An arginine near the N-terminus of the target, a DUF1722 domain-containing protein from Streptococcus iniae, stands out at this helical site, with a glutamate as its next-door neighbour. The binder was a 118-residue nanobody. All structures and changes in binding described here were predicted, and none was measured.

Target: MIEKREKLLSEKLWAEYKYEVLSKCPRTYLQIREYLKNDFVEVAQVQFLISKAQELEENPFYVINASEHMWGYFKKVATNDEKEAFFALLEAYKKKEVNKQHIIQAFQKLLGKYPNAYLQNSSLLKISNDSLYQNLN

Starting nanobody: QVQLQESGGGLVQAGGSLRLSCAASGTNFRIEYMGWYRQAPGKERELVAGIDSDGGTGYADSVKSRFTISRDNAKNTVYLQMNSLKPEDTAVYYCAALIDSGRRRLYWGQGTQVTVSS

Modelled complex:
């Protein structure tokens, strides 16, 4: 049935973009979560809401909040030194001493040591036209 | 980037048929799902038909048995065969495709007008 397929695709798309959306607009994050509780959903509506969030300017408070949520995947495996370094990086970001890309790179380094398929597929952490992509070995 | 181009719309008498096409072009992409949507004046856009990468199809109840969606993977093209057309099928028809080119994203065509006269 088209309804089951639309729900599956919508959930797959949401899983990929949820942390990017959270980093842009927590209200839209909650809106998509509530929408997906319906029996009848459309992937076009989920994409529309994701796109609306993507249009928003970077908000450091929301970026930090999303980063803290993603850190949860490493809480039980990371060393104390890695934890201290990560939260020092978030503090440096708050002070505008580093940018969002530095946070993304820190997560990519953590994923190299502690693989997690769900987080590896997250759009916020994926490299596209970034110079980091070309510097990987 | 990926672009979608619709064709095949036009004016047709009630009871007639039209075949819509949607061709995807671009580089380094894989189509996971394509759907046809329509929007009549003063109404919200509605999903009409969809086809996934495995060939699974689905239809809105209002068009079931009259419309058939199919795809040609070699041409990256999806078709909507519309038979037994009714005046209430009059709308702008849009194709949309969920495409993975590193990130999944839904792309939209520009739309093609279908007008069914009595």
């Amino acid at each position: 049935m088209i309804e089951k397929r639309e729900k599956l695709l919508s959930e797959k798309l949401w899983a990929e973009y949820k942390y990017e959306v959270l980093s842009k607009c927590p209200r839209t994050y909650l809106q998509i979560r509530e929408y997906l509780k319906n029996d009848f959903v459309e992937v076009a509506q989920v994409q529309f809401l994701i796109s609306k969030a993507q249009e928003l300017e970077e908000n450091p408070f929301y970026v930090i909040n999303a980063s803290e949520h993603m850190w949860g995947y490493f809480k039980k495996v990371a060393t104390n030194d890695e934890k201290e370094a990560f939260f020092a990086l978030l503090e440096a970001y708050k002070k505008k001493e580093v940018n969002k890309q530095h946070i993304i790179q820190a997560f990519q380094k953590l994923l190299g040591k502690y693989p997690n398929a769900y987080l590896q597929n997250s759009s916020l952490l994926k490299i596209s036209n970034d110079s980091l992509y070309q510097n990987l070995n | 980037q990926v672009q979608l181009q619709e064709s095949g719309g036009g004016l047709v008498q009630a009871g007639g048929s039209l075949r819509l096409s949607c061709a995807a072009s671009g580089t380094n992409f894989r189509i996971e799902y394509m759907g046809w949507y329509r929007q009549a004046p003063g109404k919200e856009r509605e999903l009409v038909a969809g086809i996934d990468s495995d060939g699974g199809t689905g239809y809105a109840d209002s068009v079931k048995s009259r419309f058939t969606i199919s795809r040609d993977n070699a041409k990256n093209t999806v078709y909507l065969q519309m038979n037994s057309l009714k005046p209430e099928d009059t709308a702008v028809y849009y194709c949309a495709a969920l495409i993975d080119s590193g990130r999944r994203r839904l792309y939209w065509g520009q739309g093609t007008q279908v007008t069914v006269s009595s």

Numbering runs sequentially along each chain and follows no antibody scheme. Changed residues always belong to the nanobody, and their contact partners to the target.

At the start, CDR1 and CDR2 faced the target's Arg5, Glu6 and Leu9. CDR3 reached target Lys12, Glu16, Tyr17, Gln47 and Lys126, while the framework rested on target Ile2 and Ala44. Each mutant was built on the running best and compared with it.

## Mutant 1: G58F/G102E

Gly58 in CDR2 grazed target Ile2, and Gly102 in CDR3 made a backbone hydrogen bond to Lys126. The mutant was predicted to bind much worse. No reliable complex emerged, perhaps because one or both sites lacked room for a large side chain.

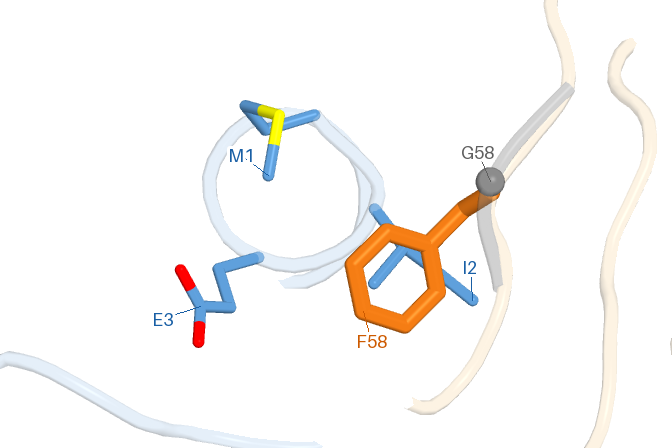
G58F laid onto the earlier pose near target Met1, Ile2 and Glu3, with the old side chain gray, the new one orange and target residues blue. In every panel, a dashed line is a polar contact in that particular model; the text follows the consensus of the predictions, so the two can differ.

## Mutant 2: G50V/R104Y

Gly50 in CDR2 hardly touched target Ile2. Arg104 in CDR3 packed against Lys12 and Leu13, formed a salt bridge with Glu16, and hydrogen-bonded through its backbone to Glu16 and Tyr17. Computed binding fell sharply. The pose was too uncertain to assign blame.

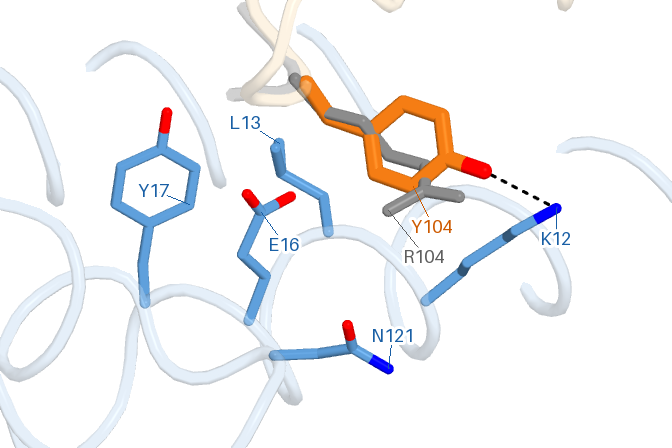
R104Y with target Lys12, Leu13, Glu16 and Tyr17.

## Mutant 3: G50D/D52G

Gly50 was still nearly idle, while Asp52, also in CDR2, formed a salt bridge with target Arg5. This pair was predicted to bind better and became the running best.

Asp50 took over the salt bridge and packed against Arg5, despite lying near the like-charged target Glu6. Gly52 only brushed Arg5, and the nanobody's Gly56 gained a backbone hydrogen bond to it. Moving the acid probably let the loop settle around the arginine, although neither change was tested alone.

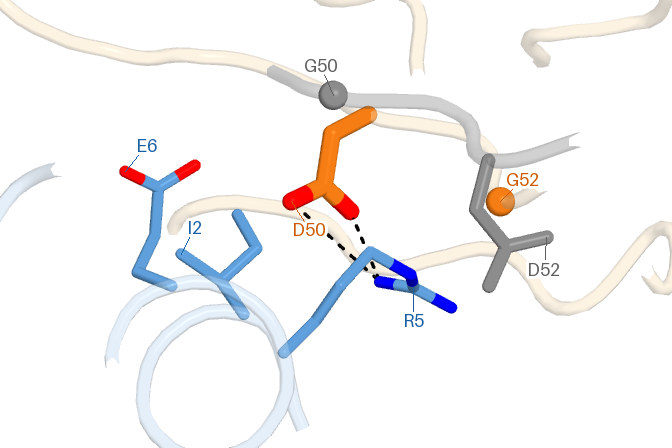
G50D/D52G with target Ile2, Arg5 and Glu6.

## Mutant 4: E32D/R103E

In the new running best, Glu32 in CDR1 formed a salt bridge with target Lys12, and Arg103 in CDR3 lay against Ser123 and Lys126. Predicted binding was far weaker, with no dependable pose. The shorter acid may have missed Lys12, or the reversed charge may have been repelled by target Glu16.

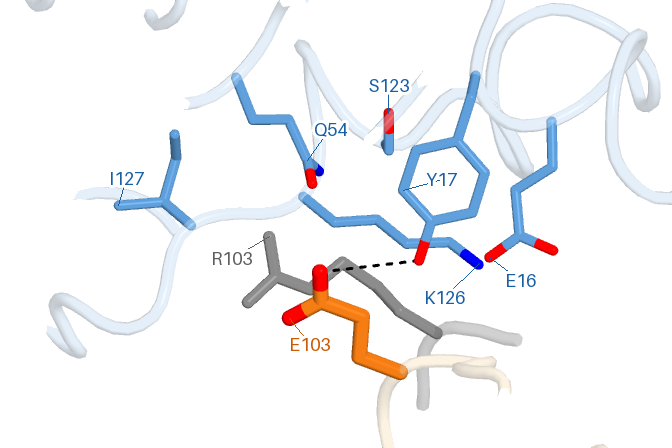
R103E with target Glu16, Tyr17, Ser123 and Lys126.

## Mutant 5: R105H/L106R

In CDR3, Arg105 skimmed target Gln47, while Leu106 packed on Ala44 and Gln47 and made a backbone hydrogen bond to the latter. The changes were predicted to be strongly deleterious. The complex could not be modelled confidently, but arginine would plausibly be a poor fit against a small nonpolar residue like Ala44.

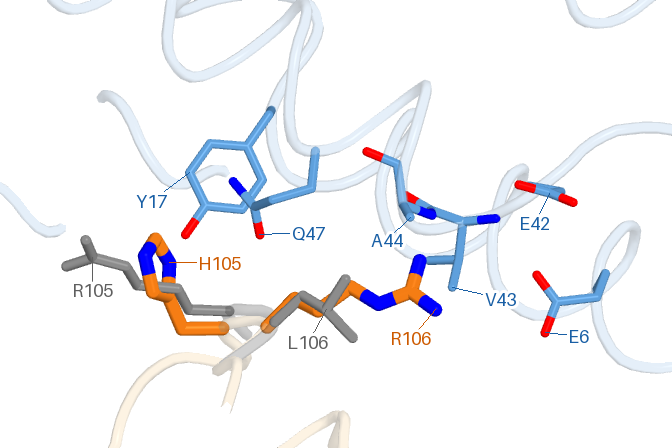
R105H/L106R laid onto the earlier pose near target Val43, Ala44 and Gln47.

## Mutant 6: E32Y/R103Y

Tyrosines replaced Glu32, the partner of target Lys12, and Arg103, the neighbour of Ser123 and Lys126. The result was far inferior by the score and had no trustworthy pose. Aromatic rings apparently could not stand in for both long, charged side chains.

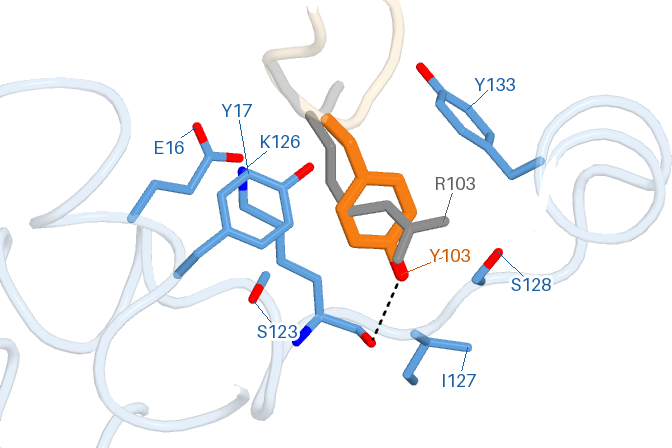
R103Y with target Tyr17, Ser123, Lys126 and Ile127.

## Mutant 7: G102N/R103S

These adjacent CDR3 residues both engaged target Lys126, Gly102 through its backbone and Arg103 by packing. The mutant was predicted to bind more weakly.

Asn102 kept the backbone bond, while Ser103 gave up the packing and hydrogen-bonded to target Tyr17. The nanobody's Tyr33 and Tyr37 also gained packing, which perhaps did not make up for the lost arginine.

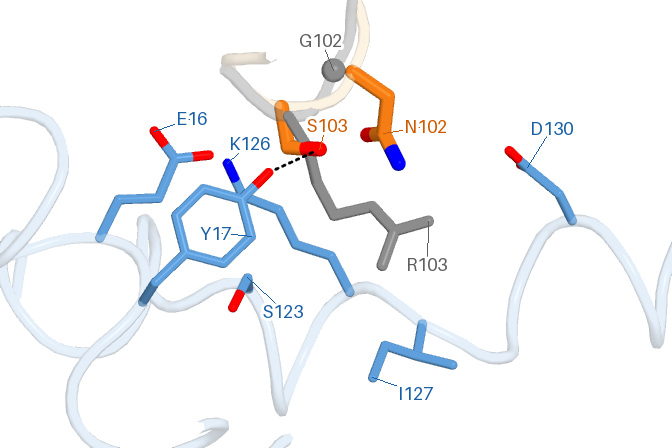
G102N/R103S with target Tyr17, Ser123 and Lys126.

## Mutant 8: R103T/R104E

Arg103 had rested on target Ser123 and Lys126, and Arg104 had paired with Glu16. Computed binding went down steeply, and the docking was uncertain. An acid beside target Glu16 would be expected to turn attraction into repulsion.

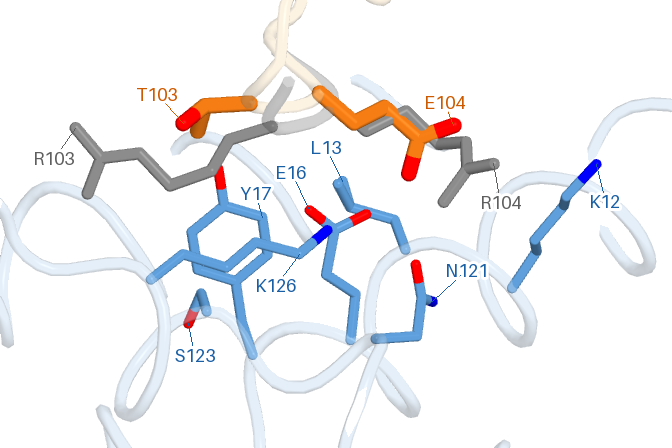
R103T/R104E laid onto the earlier pose near target Lys12, Glu16, Tyr17 and Lys126.

## Mutant 9: R104F/R105K

Arg104 held the salt bridge to target Glu16, whereas Arg105 only brushed Gln47. The pair was predicted to bind much worse.

Phe104 retained the backbone bonds to Glu16 and Tyr17 and packed on Lys12 and Glu16, while Lys105 remained marginal. The ring offered Glu16 no polar partner, a possible cost, though the contacts hardly explain so large a drop.

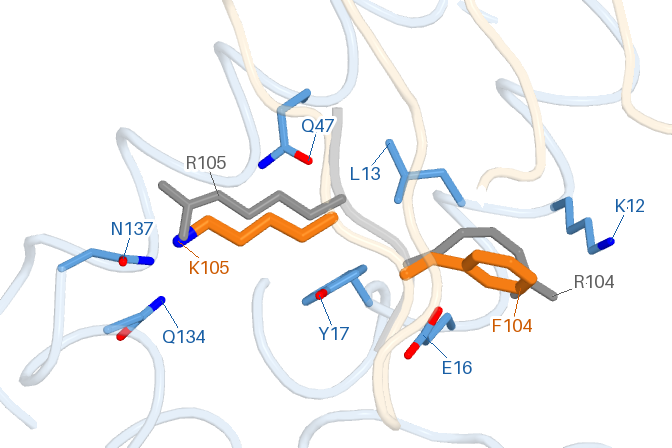
R104F/R105K with target Lys12, Glu16, Tyr17 and Gln47.

## Mutant 10: G52R/Y59H

Both CDR2 residues made only faint contact, Gly52 with target Arg5 and Tyr59 with Ile2. The mutant was predicted to be highly deleterious. No convincing pose was found, and placing an arginine beside target Arg5 is a plausible cause.

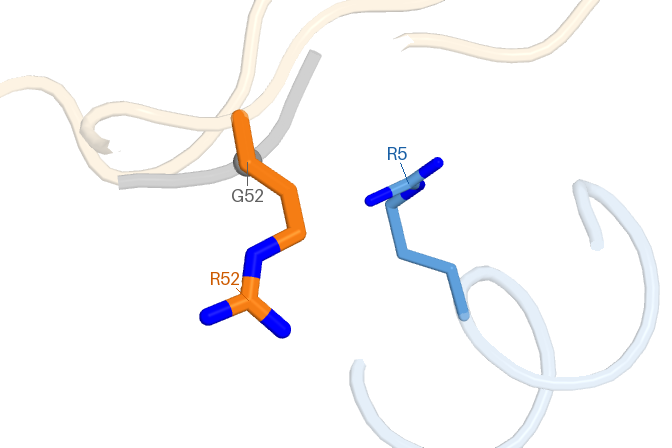
G52R with target Arg5.

## Mutant 11: Y59N/L106N

Tyr59 lay at the edge of target Ile2, and Leu106 covered Ala44 and Gln47. Computed binding dropped heavily, leaving no reliable complex. Asparagine is near leucine in size but polar, so it may have served that packing poorly.

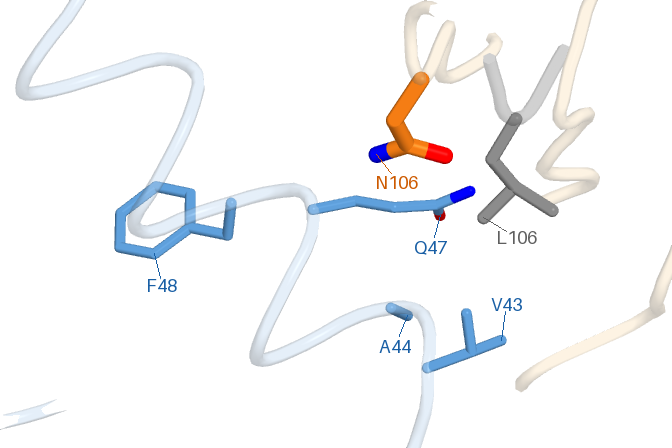
L106N with target Val43, Ala44, Gln47 and Phe48.

## Mutant 12: R103G/R104Y

These changes removed the arginine lying on target Ser123 and Lys126 and the one bridging to Glu16. The mutant was much inferior by the score, with an uncertain pose. Lost packing and a looser loop at 103 could have compounded a poorly suited ring at 104.

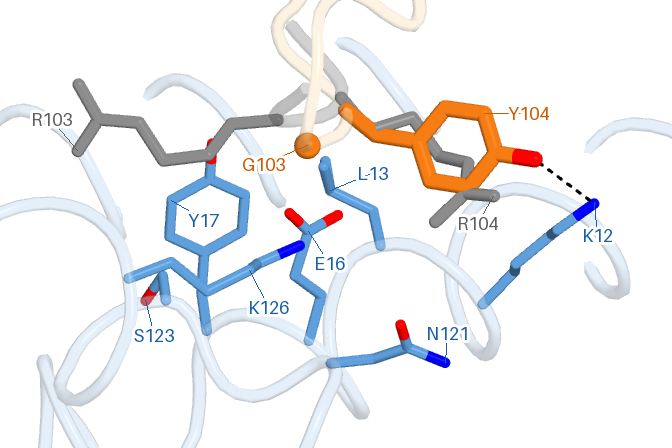
R103G/R104Y with target Lys12, Glu16, Tyr17 and Lys126.

## Mutant 13: E32D/G58F

Glu32 paired with target Lys12, and Gly58 sat lightly against Ile2 and Arg5. The mutant was predicted to bind far more weakly and gave no credible pose. Both changes had appeared in earlier losses, so either could have been responsible.

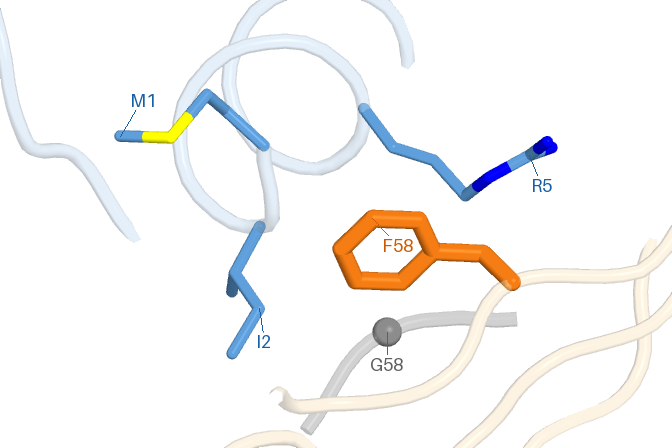
G58F with target Met1, Ile2 and Arg5.

## Mutant 14: D50L/L106I

Asp50 supplied the salt bridge to target Arg5, and Leu106 packed on Ala44 and Gln47. Computed binding went down by a wide margin, with no dependable complex. Losing the charge pair seems the likelier cause, although isoleucine's different branching could also have mattered.

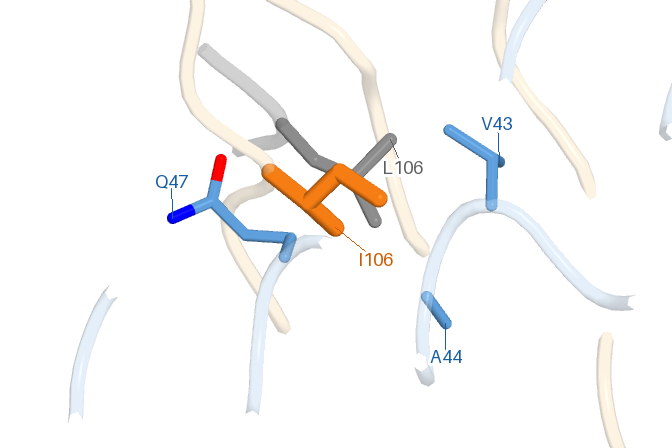
L106I with target Val43, Ala44 and Gln47.

## Mutant 15: G56Q/G58A

In CDR2, Gly56 hydrogen-bonded through its backbone to target Arg5, and Gly58 grazed Ile2 and Arg5. The changes were predicted to be strongly deleterious.

Gln56 kept the bond and Ala58 packed on Ile2, so the contacts do not account for the loss. The loop may need glycine's backbone freedom at one or both positions.

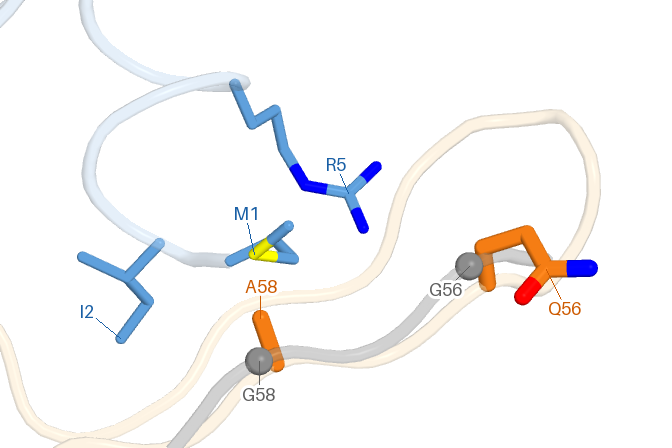
G56Q/G58A with target Met1, Ile2 and Arg5.

## Mutant 16: G58M/R105T

Gly58 lay just within reach of target Ile2 and Arg5, and Arg105 just within reach of Gln47. The mutant was predicted to bind much worse and could not be placed with confidence. Every side chain tried at 58 accompanied a large loss, suggesting little room there, though none was tested alone.

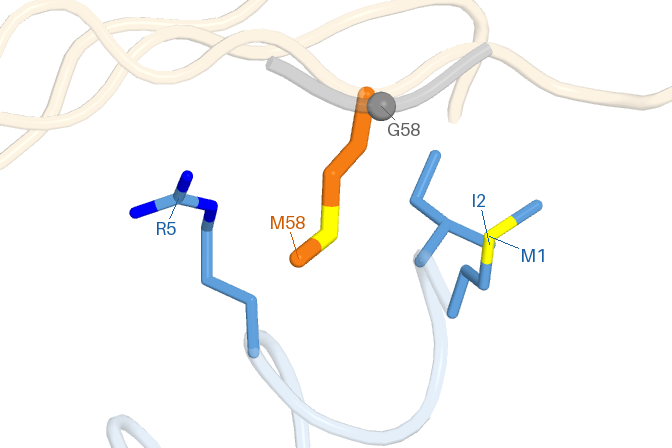
G58M with target Met1, Ile2 and Arg5.

## Mutant 17: E32D/G52N

Glu32 reached target Lys12, while Gly52 scarcely met Arg5. Computed binding declined sharply.

Asp32 made no lasting contact, and Asn52 added nothing new. The nanobody's Leu98 also lost its packing on target Leu9, and Arg103 came away from Ser123 and Lys126. Aspartate was probably too short for the salt bridge, and its loss may have loosened CDR3 as well.

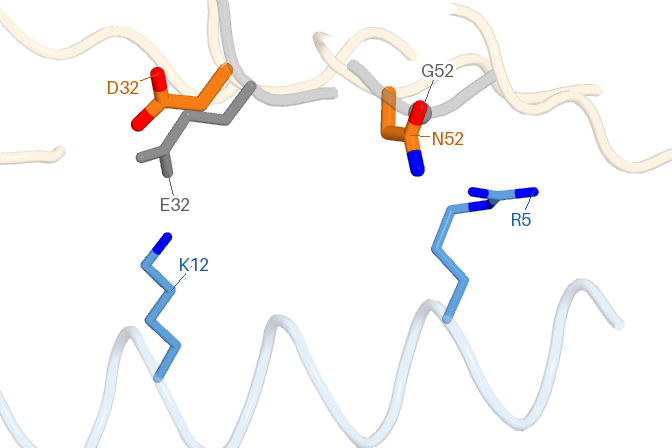
E32D/G52N with target Arg5 and Lys12.

## Mutant 18: Y33R/R104T

Tyr33 in CDR1 packed on target Arg5 and Leu9 and hydrogen-bonded to Glu6. Arg104 bridged to Glu16 but also lay against the like-charged Lys12. The mutant was predicted to bind more tightly and became the running best.

Arg33 formed a salt bridge with Glu6 and still packed on Leu9. Thr104 kept the backbone bonds to Glu16 and Tyr17, hydrogen-bonded to Glu16 and packed on Leu13, while the nanobody's Asp50 gained packing on Ile2. Unlike the rings and the acid tried at 104, threonine probably combined a compact fit with a suitable partner for Glu16, while shedding the repulsion from Lys12. The two changes cannot be credited separately.

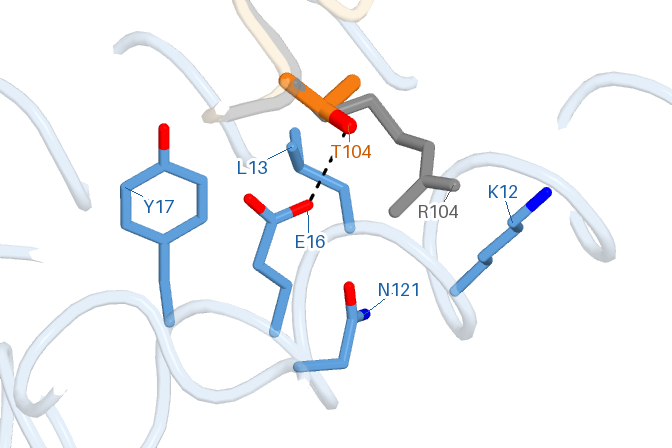
R104T with target Lys12, Leu13, Glu16 and Tyr17.

## The resulting design

The overall best carried Y33R/G50D/D52G/R104T. It was predicted to bind far better than the starting nanobody, with a confidently modelled interface.

Final nanobody: QVQLQESGGGLVQAGGSLRLSCAASGTNFRIERMGWYRQAPGKERELVADIGSDGGTGYADSVKSRFTISRDNAKNTVYLQMNSLKPEDTAVYYCAALIDSGRTRLYWGQGTQVTVSS

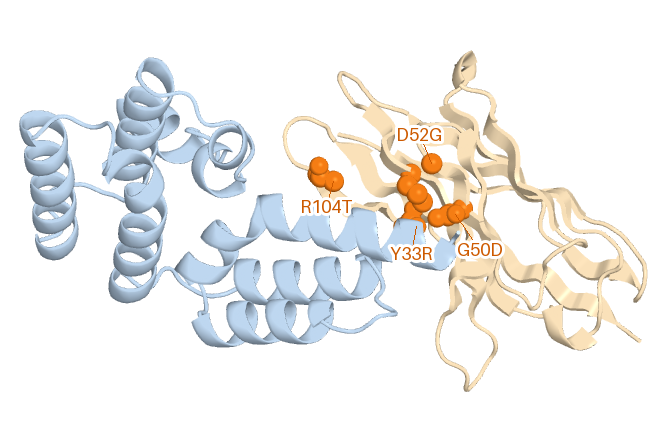
The final complex, with the target pale blue, the nanobody pale orange and the side chains from Y33R/G50D/D52G/R104T as orange spheres.

## What this target wants

The predictions favor well-placed opposite charges. In the final model, the nanobody's Asp50 met target Arg5, Arg33 met Glu6, and Glu32 had the length to meet Lys12. Its Arg103 paired with target Glu20 while packing on Lys126, and framework Arg45 paired with target Glu42.

They also favor a small polar residue at nanobody position 104, with backbone bonds to target Glu16 and Tyr17. Nonpolar packing completed the interface, with the nanobody's Leu47 on target Ile2, Leu98 on Leu9 and Val43, and Leu106 and Trp108 on Ala44.

Because changes came in pairs, the cautions are tentative. The predictions favor keeping the nanobody's glycines at 52, 56, 58 and 102, and avoiding a shorter acid at 32, a nonpolar residue at 50, loss of Arg103, a ring or acid at 104, and replacement of Leu106.